Tuning a minibinder against a bacterial substrate-binding protein

The starting design has 88 residues, forming two helices, a long loop and a short final strand, and the model cannot place it reliably on its target. That target is a family 3 ABC transporter substrate-binding protein from Bacteriovorax sp. DB6_IX. All structures and outcomes here are computed predictions, plausible but untested.

Target: MIDFLNEVNHQTDLKFVYKVTPYPRLIESLKNDQVDIGILYPNSMAGIDKQKLFPTLGNQNYIISFKHKKLDLHLMPKTIGIIRGASYSNFVDDYPKKYKIPLKNYEIGIKMVKAKRLDYLMIPSTVLYSLCPMKVCGNSKLTFVEPVNEKKNWVHATKLAKPKILKKFRAAHDFVLKKQGYQHLHDLLNRK

Starting design: SALVKPERALFRILMRFLEQSQKFLKSASPEERKAAKALIAIIQAALKATWESVRALVFADRKERNERGEDDGDFFGGDDDSLAIKKV

Computed backbone of the complex, before any changes:
């Protein structure tokens, strides 16, 4: 995300400062006009819905295996690693709890699925790219990788984001988003 | 989600039946094994159709809501890229 927004900053004559901010704190900052813009997943119950403007770079949930070449859960129940307490908003929510293996973190999940101790791992694209780069997972030869669903972050603006500034930001953002989204897919598909 | 409720219930029931049938197969006598394998094959065929339907319907609903910004909450079990932005 920060690399994406640094490129957005280079596409305009404006200077933006970006800060990674915990989700609840960013909601509060947006509600209290303490920042110009916030990028986060929408929340209709948080009182920021009127500030929500347009979608931006998001994440995809992937299901991966080092053991199986297909996702054929209808033939035999197989284990799927998930983060303890996580919701993925996909088919795994309906999968039997007995075969969903709760994990503390994705680092453990990557180790277990590479060791073939899990049949599958459900993992977000940003975490997959970070923990399973081509040098690590390309050499280990993923036998299966498939996107399951996608969730987009949304740009929110406060009254501090004047219309002219917001228009420039959006134009630069849309240009970079078209360019950068392709690179993530390319890196994943090359798995070398 | 109400539109896919019967299919999701059927998916859960069939997964339970498959598990029970496979457990039975492990303890089945030689005389019972052919019948147990036939039952498992029937359950697997029903699961394939139900699985494909549940996967497609849940995915389509979530994608549509996500594109409208109506899919609330965490996407990755609390792992998100929330960013505050200020103009200098």
């Amino acid at each position: 995300m920060i690399d994406f927004l640094n490129e957005v900053n280079h596409q305009t004559d404006l200077k933006f400062v970006y800060k990674v901010t915990p989700y609840p704190r960013l909601i509060e900052s947006l509600k209290n006009d303490q920042v110009d813009i916030g990028i986060l997943y929408p929340n209709s119950m948080a009182g920021i819905d009127k500030q929500k403007l347009f979608p931006t770079l998001g994440n995809q949930n992937y299901i991966i295996s080092f053991k199986h070449k297909k996702l054929d859960l209808h033939l035999m129940p197989k284990t799927i690693g998930i983060i303890r307490g996580a919701s993925y908003s996909n088919f795994v929510d309906d999968y039997p709890k007995k075969y969903k293996i709760p994990l503390k973190n994705y680092e453990i999940g990557i180790k277990m699925v590479k060791a073939k101790r899990l049949d599958y791992l459900m993992i977000p694209s940003t975490v997959l790219y970070s923990l399973c780069p081509m040098k690590v997972c390309g050499n280990s030869k993923l036998t299966f990788v498939e996107p399951v669903n996608e969730k987009k972050n949304w740009v929110h603006a406060t009254k501090l984001a004047k219309p002219k500034i917001l228009k420039k930001f959006r134009a630069a953002h849309d240009f970079v988003l078209k360019k950068q989204g392709y690179q993530h897919l390319h890196d994943l598909l090359n798995r070398k | 989600s109400a539109l896919v409720k019967p299919e999701r219930a059927l998916f859960r029931i069939l997964m339970r039946f498959l598990e029970q049938s496979q457990k039975f197969l492990k303890s089945a006598s030689p005389e019972e094994r052919k019948a147990a394998k036939a039952l498992i094959a029937i359950i697997q065929a029903a699961l394939k159709a139900t699985w494909e339907s549940v996967r497609a319907l849940v995915f389509a609903d979530r994608k549509e809501r996500n594109e409208r910004g109506e899919d609330d909450g965490d996407f990755f079990g609390g792992d998100d890229d929330s960013l505050a932005i200020k103009k200098v």

Each design mutates the template, meaning the best binder so far. Mutations come in groups, so none can take sole credit or blame.

1. Problem: Are A56P, F75N, A84S and K86V together favourable for binding? Solution: No, they are predicted to be unfavourable. Neither version settles on the target, so contacts offer no explanation, though proline may disrupt the second helix.

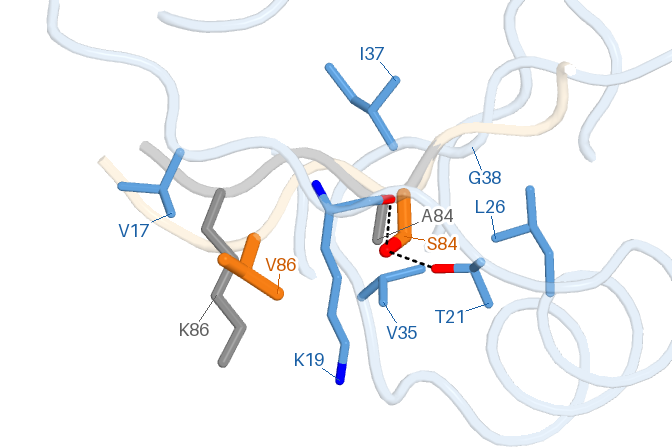
A84S and K86V near target V17, K19 and V35, with old side chains gray, new ones orange and target residues blue. Only one of the repeated predictions is pictured each time, with dashes for its possible hydrogen bonds; the description keeps to bonds found in a majority of the models.

2. Problem: If built, would a design with D71R, D72S, S82L and V88E beat the template? Solution: Probably not; it is expected to fall short. The loop loses two acids and the strand gains a leucine, but the binder's position remains uncertain.

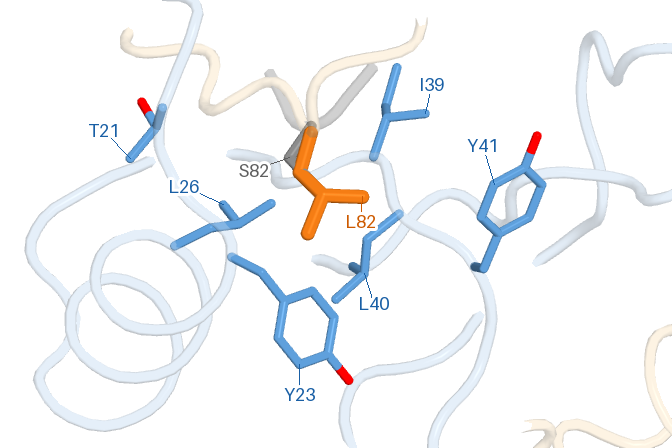
S82L near target Y23, L40 and Y41.

3. Problem: Would L18R, R68S, D72N and I85Q raise or lower binding? Solution: Lower it, the model predicts. Two hydrophobic residues, in the first helix and the strand, turn polar, and there is still no dependable interface to inspect.

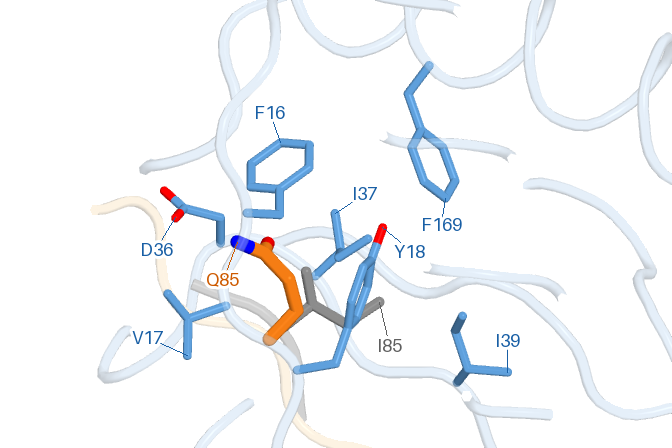
I85Q near target F16, Y18 and I37.

4. Problem: Do G69F, K86Y and K87N make a stronger or weaker binder? Solution: Weaker, by prediction. Adding aromatics to the loop and strand while removing two lysines leaves the binder unplaced.

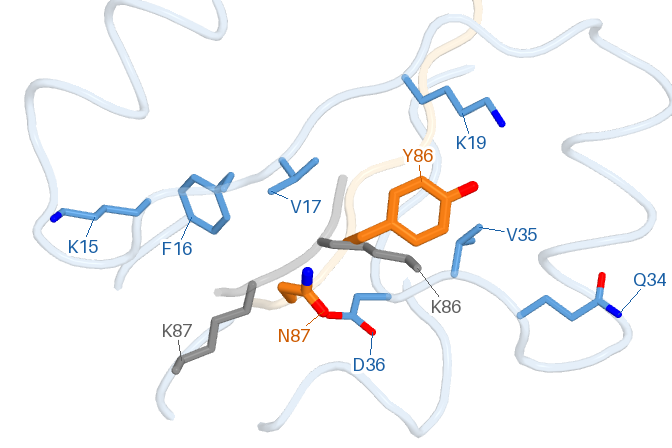
K86Y and K87N near target F16, V17 and D36.

5. Problem: Do R68Y, G73D, F76Q and D79W hold the target more firmly? Solution: No, less firmly in the model. These mostly remodel the loop, again without a trustworthy placement. The starting design remains the template.

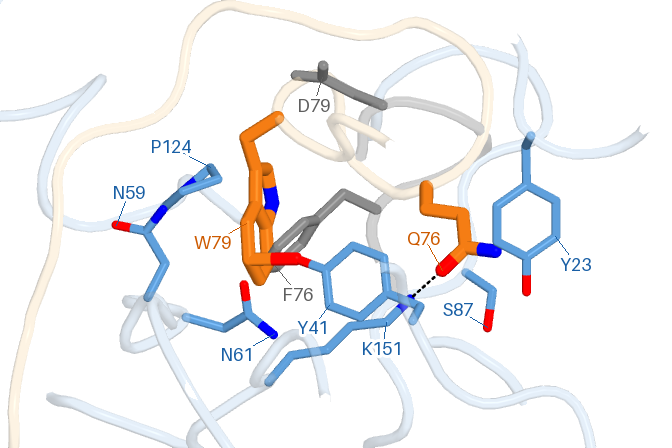
F76Q and D79W near target Y23, Y41 and N61.

6. Problem: Do R62Q, E67D, D80N and S82F improve affinity? Solution: Yes, predicted affinity improves, and a defined interface appears. Binder F82 pairs its backbone with target T21 and rests against target Y23, L40 and Y41, a hydrophobic patch that plausibly suits its ring. N80 hydrogen-bonds to target N59. In the second helix, D67 forms a salt bridge with target K152, despite the like charge of target E150, while Q62 only grazes the surface. This becomes the template.

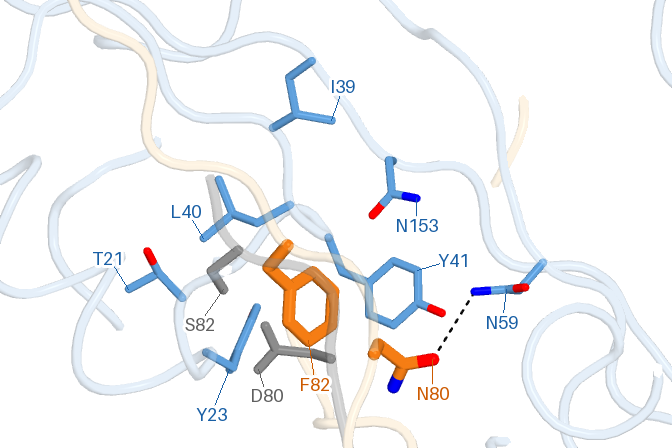
S82F and D80N near target Y23, L40, Y41 and N59.

7. Problem: Is the combination R12A, K48E and Q62L favourable? Solution: No, it is predicted to be very unfavourable. The binder loses its placement. In the template, R12 pairs with target D94, K48 leans on target H74, and Q62 skims target S89 and N149. Disturbing both helices at once may be too much.

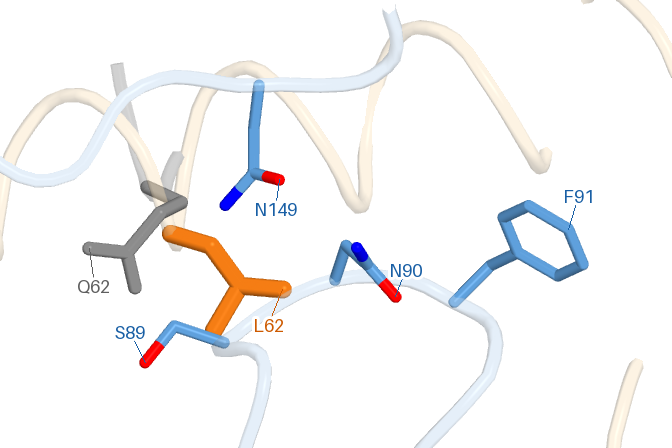
Q62L near target S89 and N149.

8. Problem: Would a design with Q62R, F76G, N80D and F82S outdo the template? Solution: Probably not; it is computed to trail. Loop residue F76 lies against target Y41, N61, Y88 and K151, whereas glycine offers only backbone hydrogen bonds. S82 keeps the backbone pairing but loses target L40 and Y41, and D80 loses the bond to target N59. Removing two rings likely leaves these surfaces poorly covered.

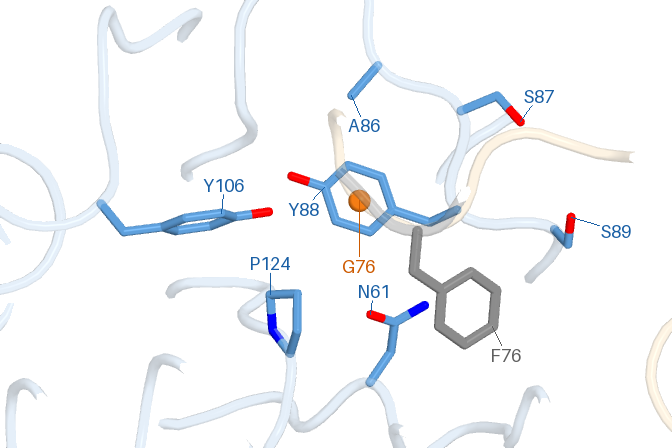
F76G near target N61, S87, Y88 and Y106.

9. Problem: Should R55Q, D71N, N80S and F82L raise or lower binding? Solution: Lower it, most likely, and the model no longer finds a reliable fit. The mutations remove R55's salt bridge to target E146 and replace N80, the partner of target N59. Leucine may also cover the target's tyrosines less well than F82.

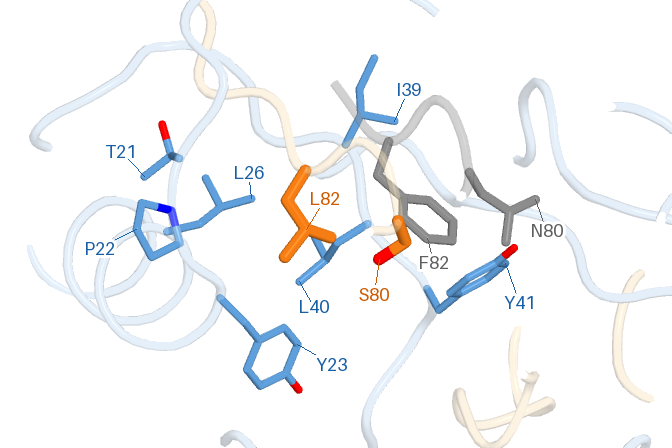
F82L and N80S near target Y23, L40 and Y41.

10. Problem: With M15E, E19D, G69A and F75L, is the binder stronger or weaker? Solution: Much weaker in the prediction, with no settled position. M15 lies against target P77, Y95 and P96, a hydrophobic surface probably ill-suited to glutamate. Aspartate may be too short to preserve E19's salt bridge with target K98. In the loop, G69 and F75 also contact the target in the template.

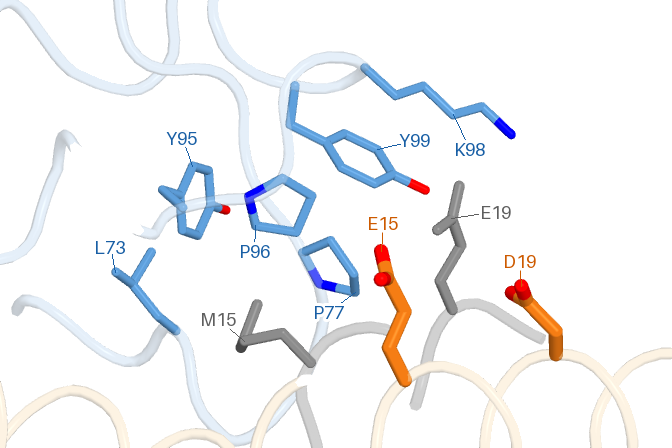
M15E and E19D, overlaid on the template's pose, near target P77, Y95, P96 and K98.

11. Problem: Do R12H, E19A, D74E and K87F give a firmer grip? Solution: No, the modelled grip is looser. F87 extends the strand's contacts from target F16 and I165 to I37 and F169. However, H12 and A19 give up salt bridges to target D94 and K98, and E74 loses the hydrogen bond to target S87. Those polar losses may outweigh the extra packing.

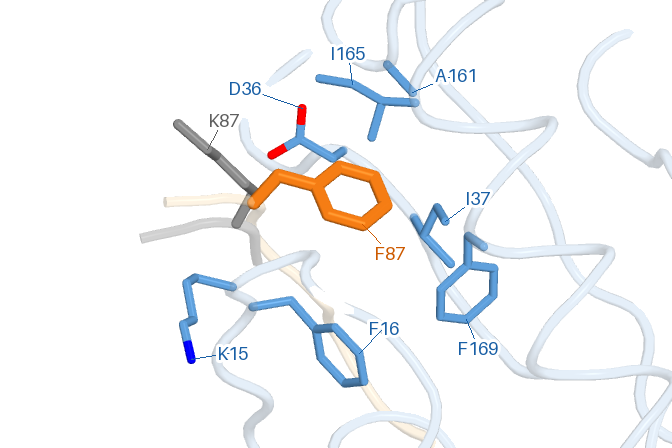
K87F near target F16, I37, I165 and F169.

12. Problem: Does affinity improve with M15F, N66D and L83I? Solution: Yes, computed affinity rises. D66 adds a salt bridge to target K152, though it sits near the acidic target E150. I83 keeps leucine's contacts with target M1, L5 and V20 and adds I2 and Y18. F15 stays against target Y95 and P96 but leaves P77. Charge pairing and fuller packing could both contribute. This is the new template.

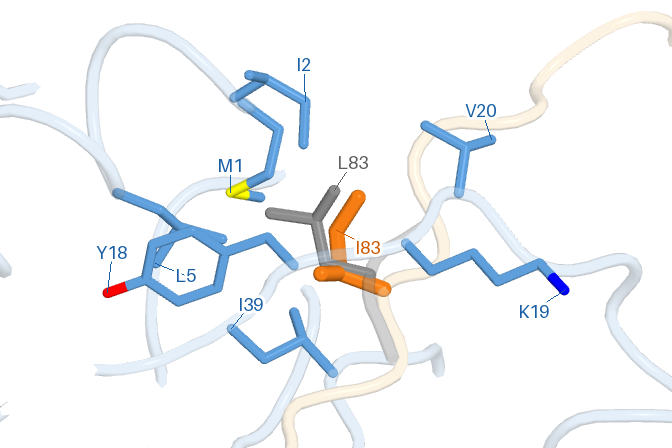
L83I near target I2, L5, Y18 and V20.

13. Problem: Would R8F, Q62W, D71N and F82W favour binding? Solution: No, they are predicted to hurt badly, and the docking becomes unreliable. R8's salt bridge to target D94 goes, as does Q62's hydrogen bond to the backbone of target E150. Tryptophan may also be too bulky for F82's site.

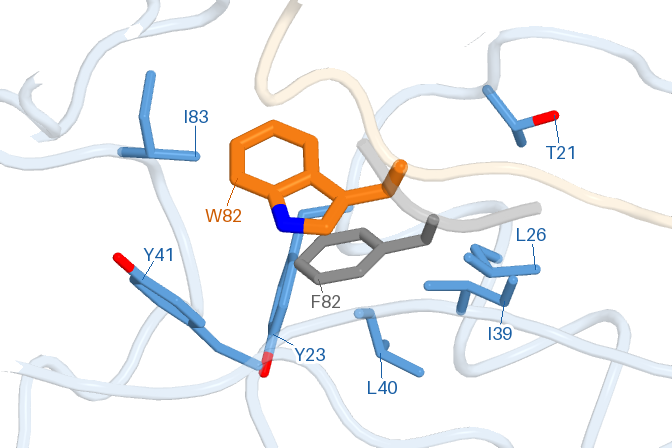
F82W near target Y23, L40 and Y41.

14. Problem: Would a design carrying F11A, R12I, Q22I and I83T beat the template? Solution: Most likely yes, by a wide predicted margin. I22 settles against target M76, a hydrophobic partner that glutamine only brushed. Yet A11 abandons target F91 and D94, I12 loses the salt bridge to D94, and T83 keeps its backbone pairing with target I39 but touches fewer side chains. Binder W51 now reaches target D94 and Y95, and L18 regains target P77, so the helices may seat better, but contacts only partly explain the gain. All four mutations carry forward.

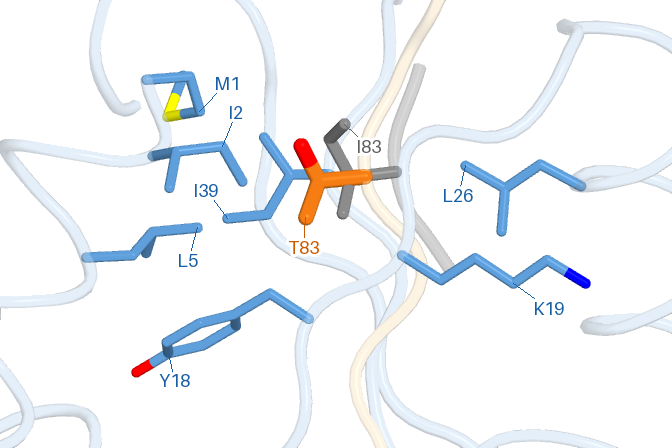
I83T near target L5, Y18 and I39.

15. Problem: Will V54F, F76Q and T83I raise or lower binding? Solution: Lower it sharply, the model suggests. F54 adds contact with target F91, and I83 recovers target M1, I2 and V20. But F76 nestles among target Y41, N59, Q60, N61, P124 and K151, while glutamine touches only target A86. Neighbouring F75 also loses contacts, so a dislodged loop is a plausible cause.

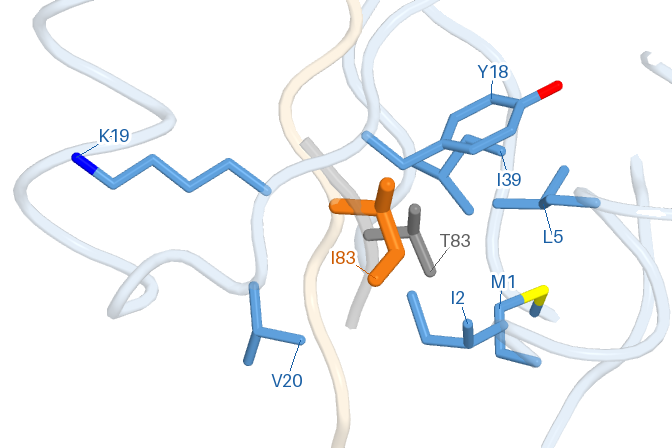
T83I near target M1, I2, L5 and V20.

16. Problem: Would I12L, L18E, Q44R and I85A strengthen or weaken the binder? Solution: Weaken it greatly, according to the model. A85 keeps the backbone pairing but cannot reach target L5, I39 and F169 as isoleucine does, probably leaving a hydrophobic gap. E18 shifts from target P77 to M76, and R44 loses the hydrogen bond to target L75's backbone. Position 12 stays peripheral.

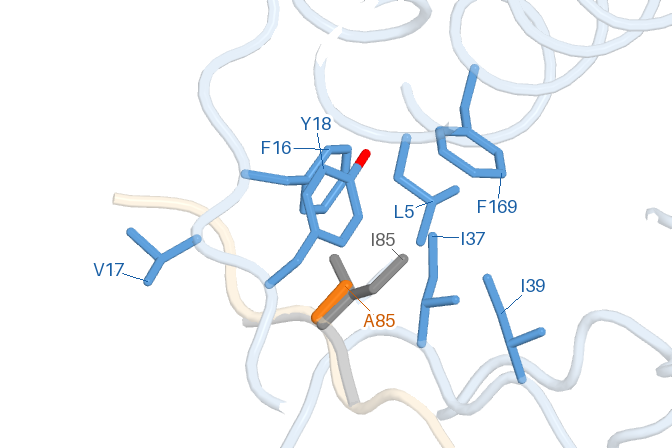
I85A near target L5, I39 and F169.

17. Problem: Is the target held more firmly with R8N, R68N, F82Y and K87Y? Solution: No, far less firmly by prediction, and the binder's placement is lost. Asparagine cannot reproduce R8's salt bridge to target D94, and tyrosine's hydroxyl may fit poorly where F82 meets target L40. K87's contacts with target F16 and I165 are also at stake.

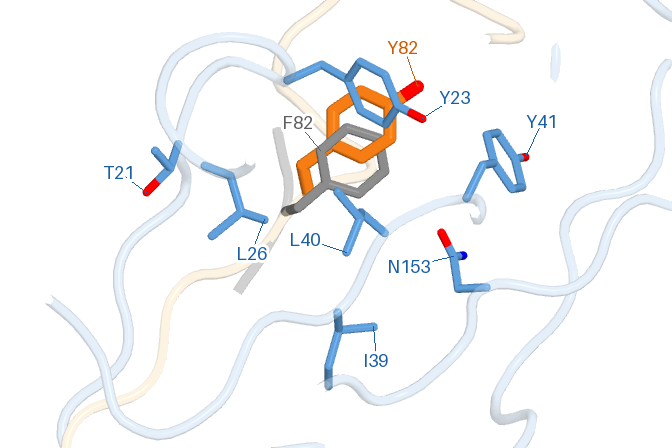
F82Y near target Y23, L40 and Y41.

18. Problem: Do F59Y, D66L and F75L improve affinity? Solution: No, predicted affinity drops steeply. L66 still touches target K152 but loses the salt bridge and hydrogen bond to it. L75 leaves phenylalanine's site along target N61, S89 and N149 to K151 for target Y23, and F76 loses target Y106 and P124. Y59 remains marginal. The loop and the end of the helix appear to lose their anchors.

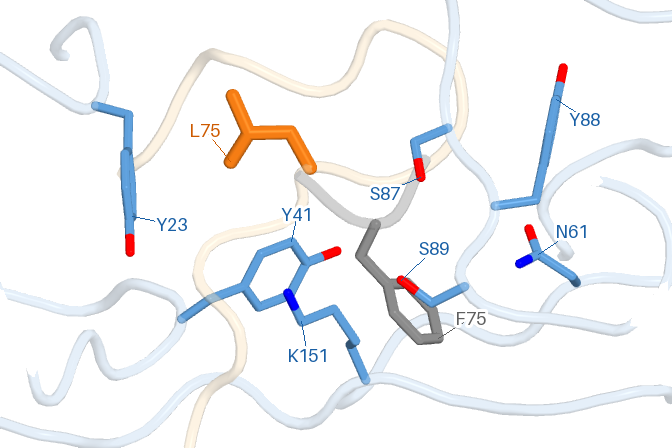
F75L near target Y23, N61, S89 and K151.

Design 14 is the best overall, with a confidently modelled interface and far better predicted binding than the start. It carries F11A, R12I, M15F, Q22I, R62Q, N66D, E67D, D80N, S82F and L83T.

Final design: SALVKPERALAIILFRFLEQSIKFLKSASPEERKAAKALIAIIQAALKATWESVRALVFADQKERDDRGEDDGDFFGGDNDFTAIKKV

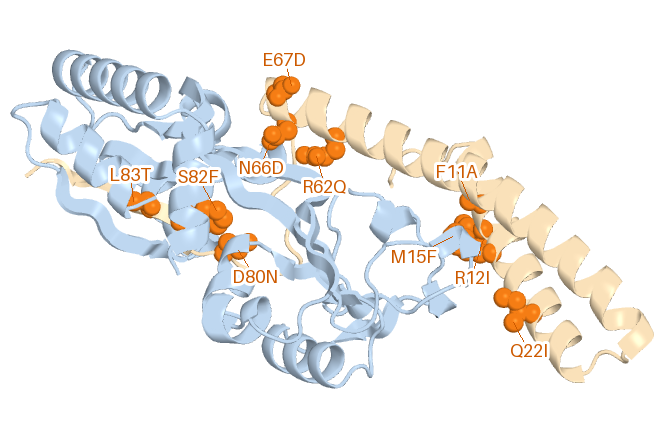
The final complex, with the target pale blue, the binder pale orange and side chains that differ from the start as orange spheres.

For this target, the predictions favor a binder strand that pairs with the target's backbone, with phenylalanine at 82 against target Y23, L40 and Y41, and isoleucine at 85 reaching target L5, I39 and F169. Threonine suffices at 83. In the loop, they favor phenylalanines at 75 and 76 around target N61 and K151.

On the helices, they favor hydrophobic F15, L18, I22 and W51 over target L73, M76, P77, F91 and Y95. Complementary charges complete the interface: binder R8 with target D94, binder E19 with target K98, and binder D66 and D67 with target K152.

Within the limits of grouped mutations, the predictions argue against replacing the three phenylalanines at 75, 76 and 82, shrinking I85, putting acids at 15 or 18, or removing the charge at 8, 19 or 66.